Interviewer: The target is a 4'-phosphopantetheinyl transferase domain-containing protein from Bacillaceae.

Target sequence: MKVFGLGVDIVDRERVERLTCKGSITCFIEKWLSTDERKYLETTTNKVELFSIIFSIKEAFIKASSGHVKLKDIKKIRVVMSEGAYSVSYDDFLKNKHCWITTNVFPNYTISSVTIVII

Starting antibody Fv: VH: QITLKESGPTLVKPTQTLTLTCTVSGFSLTEYFVHWIRQPPGKALEWLGVIFTSGRAAYNAAFMSRLTITKDNSKNQVVLTMNNMDPVDTATYYCARTEFLNPPFDYWGQGTLVTVSS VL: DIQMTQSPSSLSASVGDRVTITCKASQDIDEFLAWYQQKPGKAPKLLIYDASKRYTGVPDRFSGSGYGTDFTFTISSLQPEDIATYFCQQVDDLPYTFGQGTKLEIK

Predicted complex (target, then binder):
């Protein structure tokens, strides 16, 4: 197994809360989140926390891609939650790769790390 | 039925601290943000601040040195505290809510007039 | 802070008239503007959001338009129950700011 890349992102909870007060937030959601991710937000009671998790995972994944995945394609990065764990789907790039994701939530911030390995 | 209602004193002397309570019904303070807005007589509305679902607040910089917003989720109450009141702070005070990810105020309280005078 | 300039400050019109109110923002706010109706002694009501989208249950005679800095609110056929103060609000960024309001009266 060879490491393709590593990305880490820290999201400040205050920054997320302020972002959700901006008028552009609805455009942001439409451009940046997949349909499934928007459904997760509709059904959770901890919406700011979940938004912070998804956003930090996507940012960490982009960094770990080492320029192969661009910010403009962030909506195509599908964050999936299954059995209390997060995974990422991004078909073309991940065909021969695997993503390891770690997310830690603290009162004031969320930290996500993404490690991409070649299999 | 979604309601917000402001309560507290209607007359405050200069230098005193104002405390207003917004009591909400029909929605959870764990899911919606609550804001405080005031309207001085004959003037435009002024946004004072917001309490987030986390319990953290953001304030209008013009007021932040003397303004505190807190909440109690179990009591359905949001509390505005404003120190060192002055006659120019005479206004109708409203609380209003925003839905997460939808900034316009969809529901407002009816407001309470606070007069600051000797 | 984003300044909102609303005009006119007061307006008198007859039932059935078309009424137009304008708001101007001191900087580009895209479509992130709301319009409210407030009757005396009552809570404000949201009418229009995102400059042109009608809030749930708002009659068709109320409409809005604009993008950037110049915004217009229109009542296509004034009704007696439309007596109120109308005001705009930018929702682009904190602190939220408001137009000074337009007091609408019926002749």
């Amino acid at each position: 197994m060879k490491v393709f890349g590593l990305g880490v992102d820290i999201v400040d909870r205050e920054r997320v809360e302020r972002l959700t007060c901006k008028g552009s937030i609805t455009c942001f959601i439409e451009k940046w989140l997949s349909t499934d991710e928007r459904k997760y937000l509709e059904t959770t009671t901890n919406k700011v926390e979940l938004f912070s998790i998804i956003f930090s995972i996507k940012e960490a994944f982009i960094k770990a891609s080492s320029g192969h995945v661009k910010l403009k394609d962030i909506k195509k990065i599908r964050v999936v939650m299954s059995e209390g764990a997060y995974s990422v789907s991004y078909d073309d790039f991940l065909k021969n790769k695997h993503c390891w994701i770690t997310t830690n939530v603290f009162p004031n911030y969320t930290i996500s790390s993404v490690t991409i390995v070649i299999i | 039925q979604i309601t917000l209602k402001e309560s507290g004193p209607t007359l405050v002397k200069p230098t005193q601290t104002l405390t207003l309570t917004c009591t909400v019904s029909g929605f959870s303070l764990t899911e919606y943000f609550v804001h405080w807005i005031r309207q001085p007589p004959g003037k435009a509305l002024e946004w004072l601040g917001v309490i987030f679902t986390s319990g953290r607040a953001a304030y209008n910089a013009a007021f932040m040195s003397r303004l505190t917003i807190t909440k109690d989720n179990s009591k359905n109450q949001v509390v505005l505290t404003m120190n060192n009141m002055d006659p120019v702070d005479t206004a109708t005070y409203y609380c209003a809510r925003t839905e997460f990810l939808n900034p316009p105020f969809d529901y407002w309280g009816q407001g309470t007039l606070v007069t600051v005078s000797s | 802070d984003i300044q909102m300039t609303q005009s006119p400050s007061s307006l008198s019109a007859s039932v059935g008239d078309r009424v137009t109110i304008t708001c101007k923002a001191s900087q580009d706010i895209d479509e992130f503007l709301a319009w409210y109706q407030q009757k005396p002694g009552k809570a404000p009501k949201l009418l229009i959001y995102d400059a042109s989208k009608r809030y749930t249950g708002v009659p068709d005679r109320f409409s809005g338009s604009g993008y950037g800095t110049d915004f217009t609110f229109t009542i296509s056929s004034l009704q007696p129950e439309d007596i109120a103060t109308y005001f705009c609000q930018q929702v682009d960024d904190l602190p939220y700011t408001f137009g000074q309001g337009t007091k609408l009266e019926i002749k």

All structures and outcomes here come from comparing computer predictions, not from measurements.

With the heavy (H:) and light (L:) chains each numbered sequentially and target residues unprefixed, what does H:Arg56Asn in CDR-H2 do?

Designer: It is predicted to be tolerated, with about the same rank. The arginine lies against the target's Glu14 and forms salt bridges with Glu14 and Glu17, both helical residues. Asparagine gives up the charge pairing but still touches Glu14 and hydrogen bonds to it, which may be enough to compensate. The starting design remains the best so far.

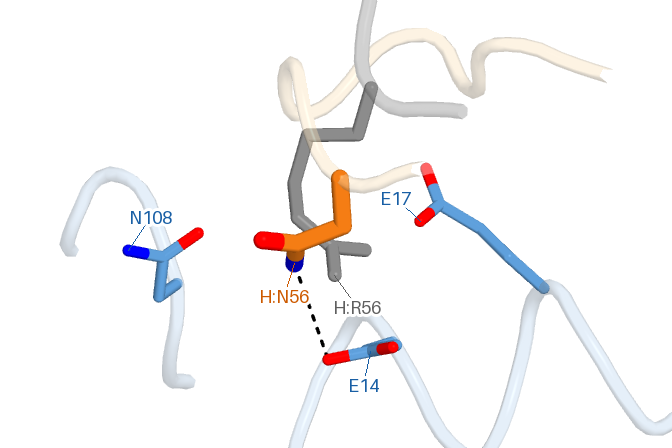
H:Arg56Asn, with the old side chain in gray, the new one in orange, and target residues Glu14, Glu17 and Asn108 in blue. Each close-up shows one of several predicted models, with close polar atoms joined by dashes; the description keeps to bonds found in a majority of the models.

Interviewer: What about L:Phe32Leu in CDR-L1 together with L:Asp93Gln in CDR-L3?

Designer: The pair ranks worse and is not kept. Beforehand, L:Phe32 rests on Gly23 and Ser24, and L:Asp93 meets the target's loop residue Lys22. The variant cannot be placed on the target with confidence, so there are no new contacts to explain the loss or assign it to either substitution.

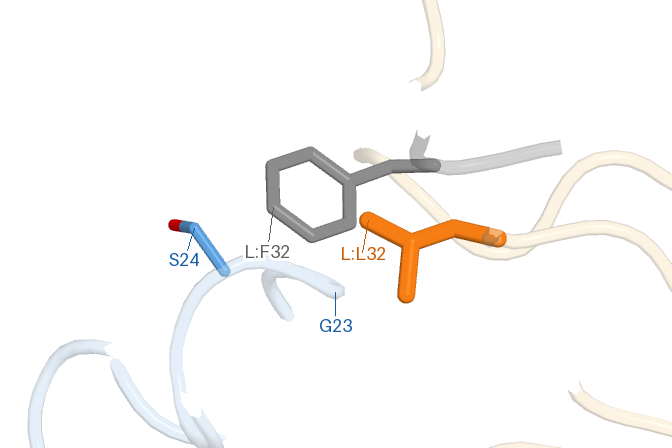
L:Phe32Leu beside target residues Gly23 and Ser24.

Interviewer: How does H:Leu101Phe in CDR-H3 fare?

Designer: Predicted binding is stronger. Leucine touches Thr20, Ile25 and Ile29, while phenylalanine keeps Ile29 and extends to Leu41 and Glu42. Its neighbour H:Phe100 also picks up Leu41. The larger ring probably covers more of this largely hydrophobic helical surface. This becomes the best design so far.

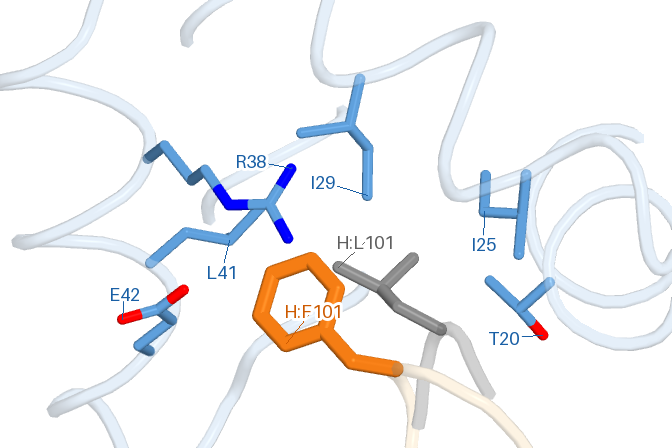
H:Leu101Phe among target residues Thr20, Ile25, Ile29, Arg38, Leu41 and Glu42.

Interviewer: And H:Phe100Val, right next to it?

Designer: That is predicted to be advantageous, and it carries forward too. The ring at H:100 contacts Thr20, Ile29, Leu41 and Lys47, whereas valine keeps only Thr20 and Lys47. In the resulting design, however, H:Phe101 lies against Thr20, Ile25, Ile29, Leu41, Lys47 and Phe51. My inference is that adjacent rings compete for the same patch, and a smaller residue at H:100 lets H:Phe101 settle in.

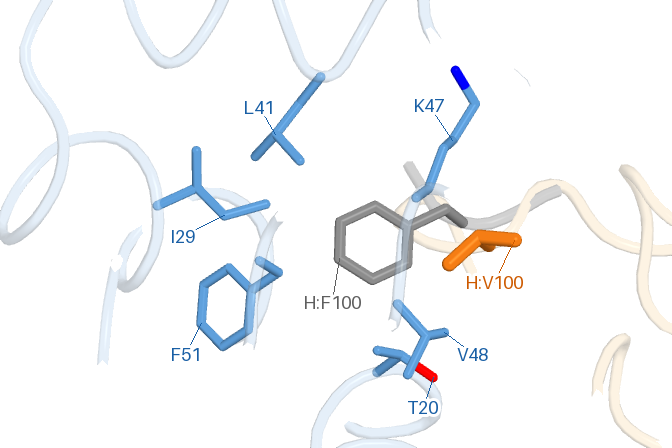
H:Phe100Val with target residues Thr20, Ile29, Leu41, Lys47, Val48 and Phe51.

Interviewer: The next step combines H:Phe33Met in CDR-H1 with H:Arg56Gly. What happens?

Designer: The variant is a poorer predicted binder, so both are dropped. H:Phe33 only grazes Thr20, Cys21 and Val48, while methionine sits against Cys21. Glycine gives up the arginine's salt bridges to Glu14 and Glu17, along with the hydrogen bond it makes to Asn108 in this background. H:Phe52 also comes away from Cys21, and H:Pro103 from Ile25. Either the missing polar contacts or the disturbed packing could be responsible.

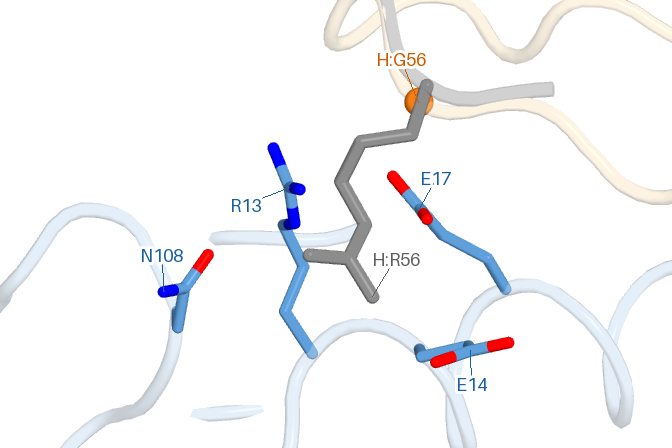
H:Arg56Gly near target residues Arg13, Glu14, Glu17 and Asn108.

Interviewer: What does H:Phe52Leu in CDR-H2 do on its own?

Designer: It is predicted to bind worse. Phenylalanine spans Glu17 and Cys21, about a helical turn apart, but leucine reaches only Glu17. The surroundings shift as well. H:Phe33 moves against Glu17 and Cys21, and H:Thr53 gains a backbone hydrogen bond to Glu17, while H:Arg56 loses its links to Glu17 and Asn108, and H:Pro103 leaves Ile25. The flat ring may both cover the helix and keep its neighbours in position. H:Phe52 stays.

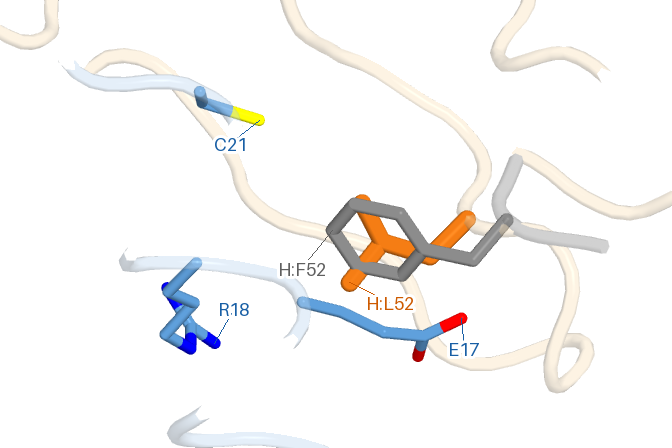
H:Phe52Leu alongside target residues Glu17, Arg18 and Cys21.

Interviewer: How about H:Phe33His with H:Phe101Tyr?

Designer: Together they are predicted to be damaging, and neither is adopted. Histidine hydrogen bonds to Thr20, which the old ring only brushes, and tyrosine bonds to the backbone of Lys47. Tyrosine retains most of the packing at H:101 but loses Phe51, and H:Phe52 loses Cys21. Burying polar groups means stripping water from them, and the new bonds may not repay that cost. Which substitution matters more is unresolved.

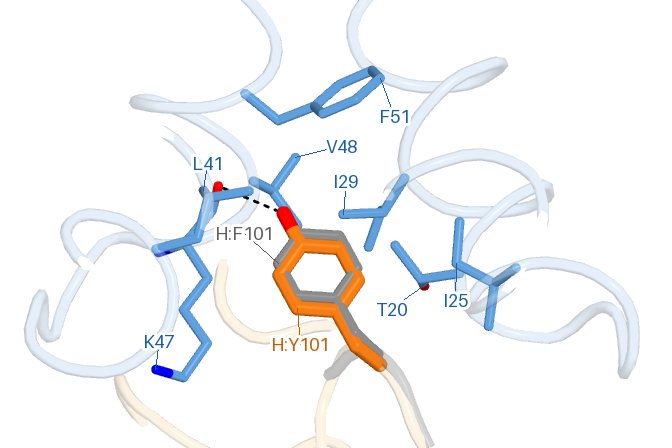
H:Phe101Tyr among target residues Thr20, Ile25, Ile29, Leu41, Lys47, Val48 and Phe51.

Interviewer: What comes of pairing H:Phe52Ile with H:Arg56Lys?

Designer: Predicted binding is far weaker, so the best design so far stands. Like leucine, isoleucine keeps Glu17 and misses Cys21. Lysine still touches Glu14, but without the arginine's salt bridges or its bond to Asn108. H:Phe33 settles onto Thr20 and Cys21, which apparently cannot make up for a looser hold by CDR-H2.

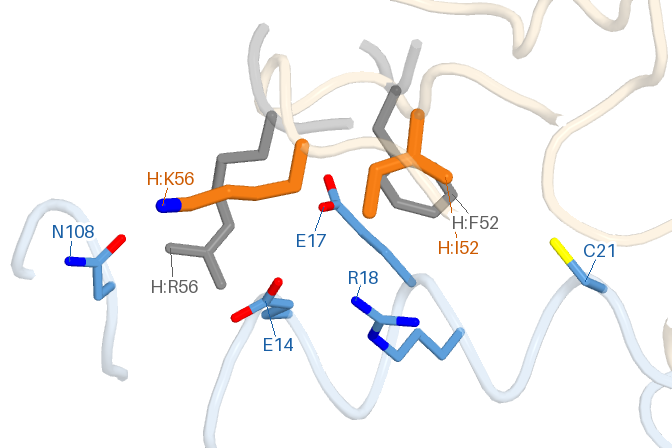
H:Phe52Ile and H:Arg56Lys with target residues Glu14, Glu17, Arg18, Cys21 and Asn108.

Interviewer: And H:Arg56Lys alone?

Designer: It ranks about the same, and arginine is retained. Lysine keeps the Glu14 packing and the Asn108 hydrogen bond, though it forms no salt bridge. Nearby, H:Phe33 gains contact with Cys21, H:Phe52 with Arg18, and H:Ser54 with Arg13. As with asparagine, the salt bridges look dispensable. The large drop in the previous step therefore probably comes from H:Phe52Ile or from the combination.

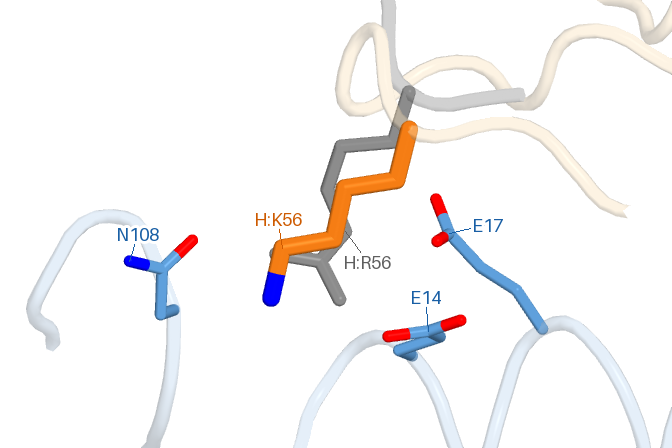
H:Arg56Lys near target residues Glu14, Glu17 and Asn108.

Interviewer: Next, H:Phe52Tyr comes with L:Tyr96Val in CDR-L3. How does that rank?

Designer: Far worse, and the pair is discarded. Tyrosine at H:52 keeps Glu17 and Cys21 and adds Arg18. On the light chain, L:Tyr96 lies against Cys21 and hydrogen bonds to its backbone, whereas the short valine finds no lasting contact. The backbone bond between L:Asp92 and Gly23 also disappears, and fresh contacts elsewhere, such as L:Phe32 with Cys27, do not compensate. This points toward L:Tyr96Val, although a cost from H:Phe52Tyr cannot be excluded.

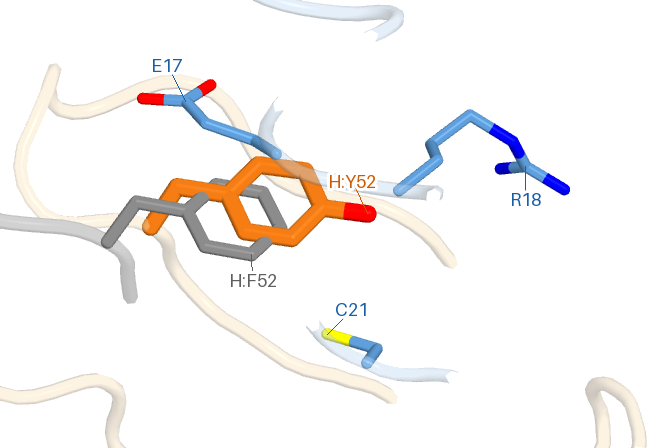
H:Phe52Tyr alongside target residues Glu17, Arg18 and Cys21.

Interviewer: What if the only substitution is L:Tyr96Phe?

Designer: Predicted binding is weaker, so tyrosine stays. Phenylalanine still rests on Cys21 but has no hydroxyl to bond with its backbone. L:Asp92 again loses its bond to Gly23, and H:Pro103 leaves Ile25, while H:Phe33 gains Cys21. Since only the hydroxyl is removed, its hydrogen bond seems to matter, perhaps by holding CDR-L3 in register with the target.

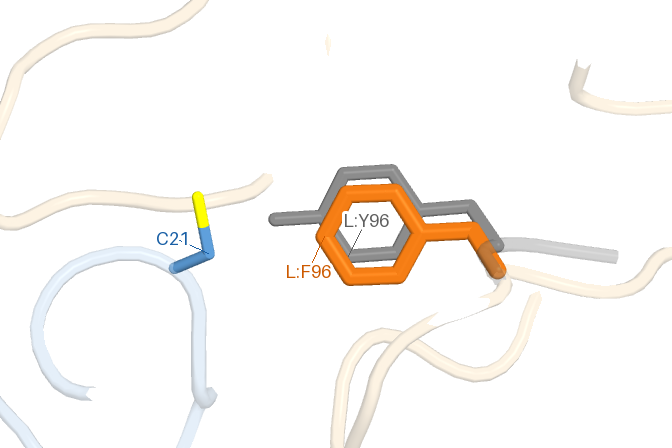
L:Tyr96Phe next to target residue Cys21.

Interviewer: Back in CDR-L1, what is the effect of L:Phe32Val?

Designer: It makes a poorer predicted binder and is set aside. The ring covers Gly23 and Ser24, while valine reaches only Gly23. Across the interface, H:Arg56 loses its Glu17 salt bridge, although H:Phe33 gains Cys21 and H:Ser54 gains Arg13. Such small target residues leave a shallow surface that a broad ring probably covers best. That would also fit the earlier pair containing L:Phe32Leu.

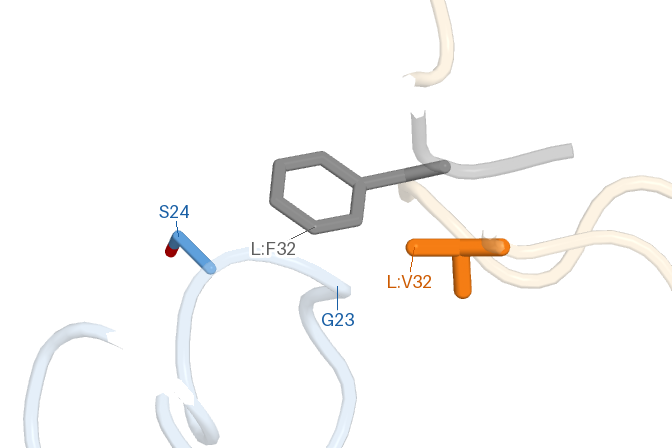
L:Phe32Val beside target residues Gly23 and Ser24.

Interviewer: How does H:Phe101Met compare?

Designer: It is predicted to be tolerated, with no clear gain, so phenylalanine remains. Methionine keeps Thr20, Ile25, Ile29, Leu41 and Phe51, missing only Lys47. This suggests the patch needs a nonpolar side chain with enough reach, aromatic or not. Meanwhile H:Phe33 gains Cys21 as H:Phe52 loses it, so that lost contact alone is unlikely to explain the earlier results at H:52.

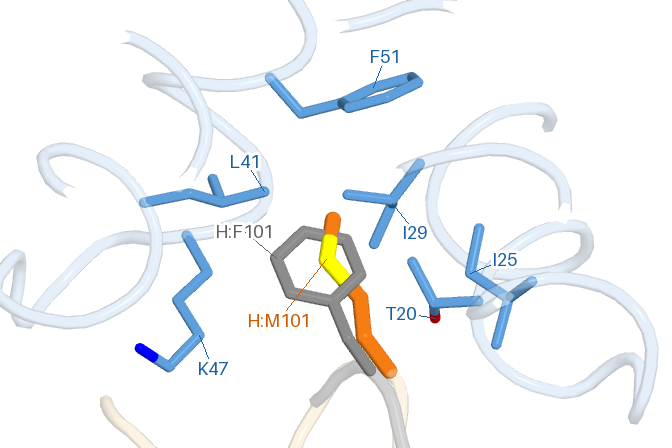
H:Phe101Met among target residues Thr20, Ile25, Ile29, Leu41, Lys47 and Phe51.

Interviewer: What about H:Arg56Gly with L:Val91Leu in CDR-L3?

Designer: Predicted binding is essentially unchanged, and the pair is not carried forward. Glycine loses the arginine's contacts with Glu14, Glu17 and Asn108 and just skims Arg13, while H:Ser54 now touches and hydrogen bonds to Arg13. Leucine preserves the valine's bond to Gly23, which runs from backbone to backbone. Unless leucine is masking a loss, H:56 can do without a side chain, which casts suspicion on H:Phe33Met in the earlier glycine pair.

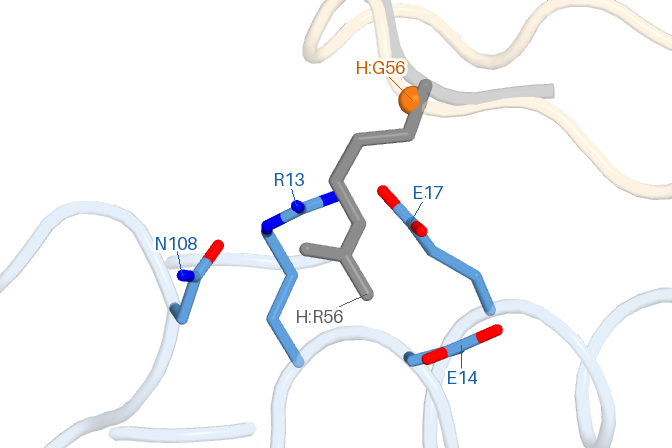
H:Arg56Gly with target residues Arg13, Glu14, Glu17 and Asn108.

Interviewer: And H:Ser54Arg in CDR-H2 together with L:Val91Tyr?

Designer: This variant is predicted to bind better, and both substitutions are kept. Serine hydrogen bonds to Glu17, whereas the long arginine reaches Glu49 for a salt bridge and lies against Arg13, despite their like charges. Tyrosine keeps the backbone bond to Gly23 and adds packing there. The bonds from H:Arg56 to Asn108 and from L:Asp92 to Gly23 are lost. The gain could come from the salt bridge, the added ring or both, since neither substitution appears alone.

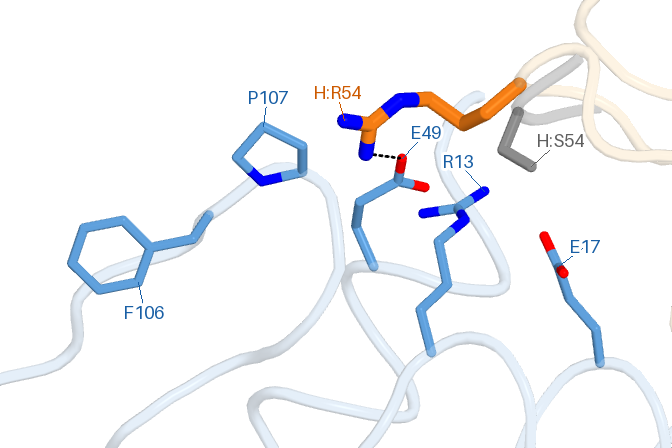
H:Ser54Arg near target residues Arg13, Glu17, Glu49, Phe106 and Pro107.

Interviewer: Which design ranks best overall?

Designer: That one, carrying H:Ser54Arg, H:Phe100Val, H:Leu101Phe and L:Val91Tyr. It ranks far better than the start, and its interface is predicted with confidence.

Its sequence is: VH: QITLKESGPTLVKPTQTLTLTCTVSGFSLTEYFVHWIRQPPGKALEWLGVIFTRGRAAYNAAFMSRLTITKDNSKNQVVLTMNNMDPVDTATYYCARTEVFNPPFDYWGQGTLVTVSS VL: DIQMTQSPSSLSASVGDRVTITCKASQDIDEFLAWYQQKPGKAPKLLIYDASKRYTGVPDRFSGSGYGTDFTFTISSLQPEDIATYFCQQYDDLPYTFGQGTKLEIK

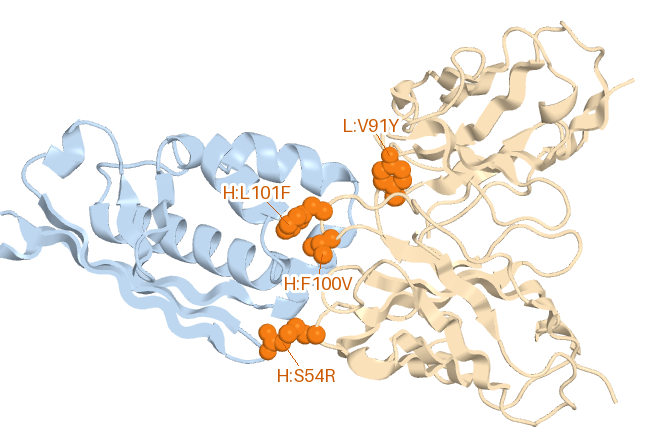
The whole final complex, with the target in pale blue, the binder in pale orange and the side chains that differ from the start as orange spheres.

Interviewer: So what does this target want from a binder?

Designer: The predictions favor a large nonpolar side chain at H:101, phenylalanine or methionine, against Ile25, Ile29, Leu41 and Phe51, with a compact valine beside it at H:100. Along the stretch from Glu17 to Ser24 they favor rings: phenylalanine at H:52 and L:32, and tyrosine at L:96, with its hydrogen bond to the Cys21 backbone. Arginine at H:54, reaching Glu49, and tyrosine at L:91, over Gly23, are favored as a pair. H:56 appears permissive, despite its salt bridges.

They argue against aliphatic replacements at H:52 or L:32, removing the L:96 hydroxyl, and adjacent phenylalanines at H:100 and H:101. Methionine or histidine at H:33 and tyrosine at H:101 also call for caution, though the evidence against them comes only from paired substitutions.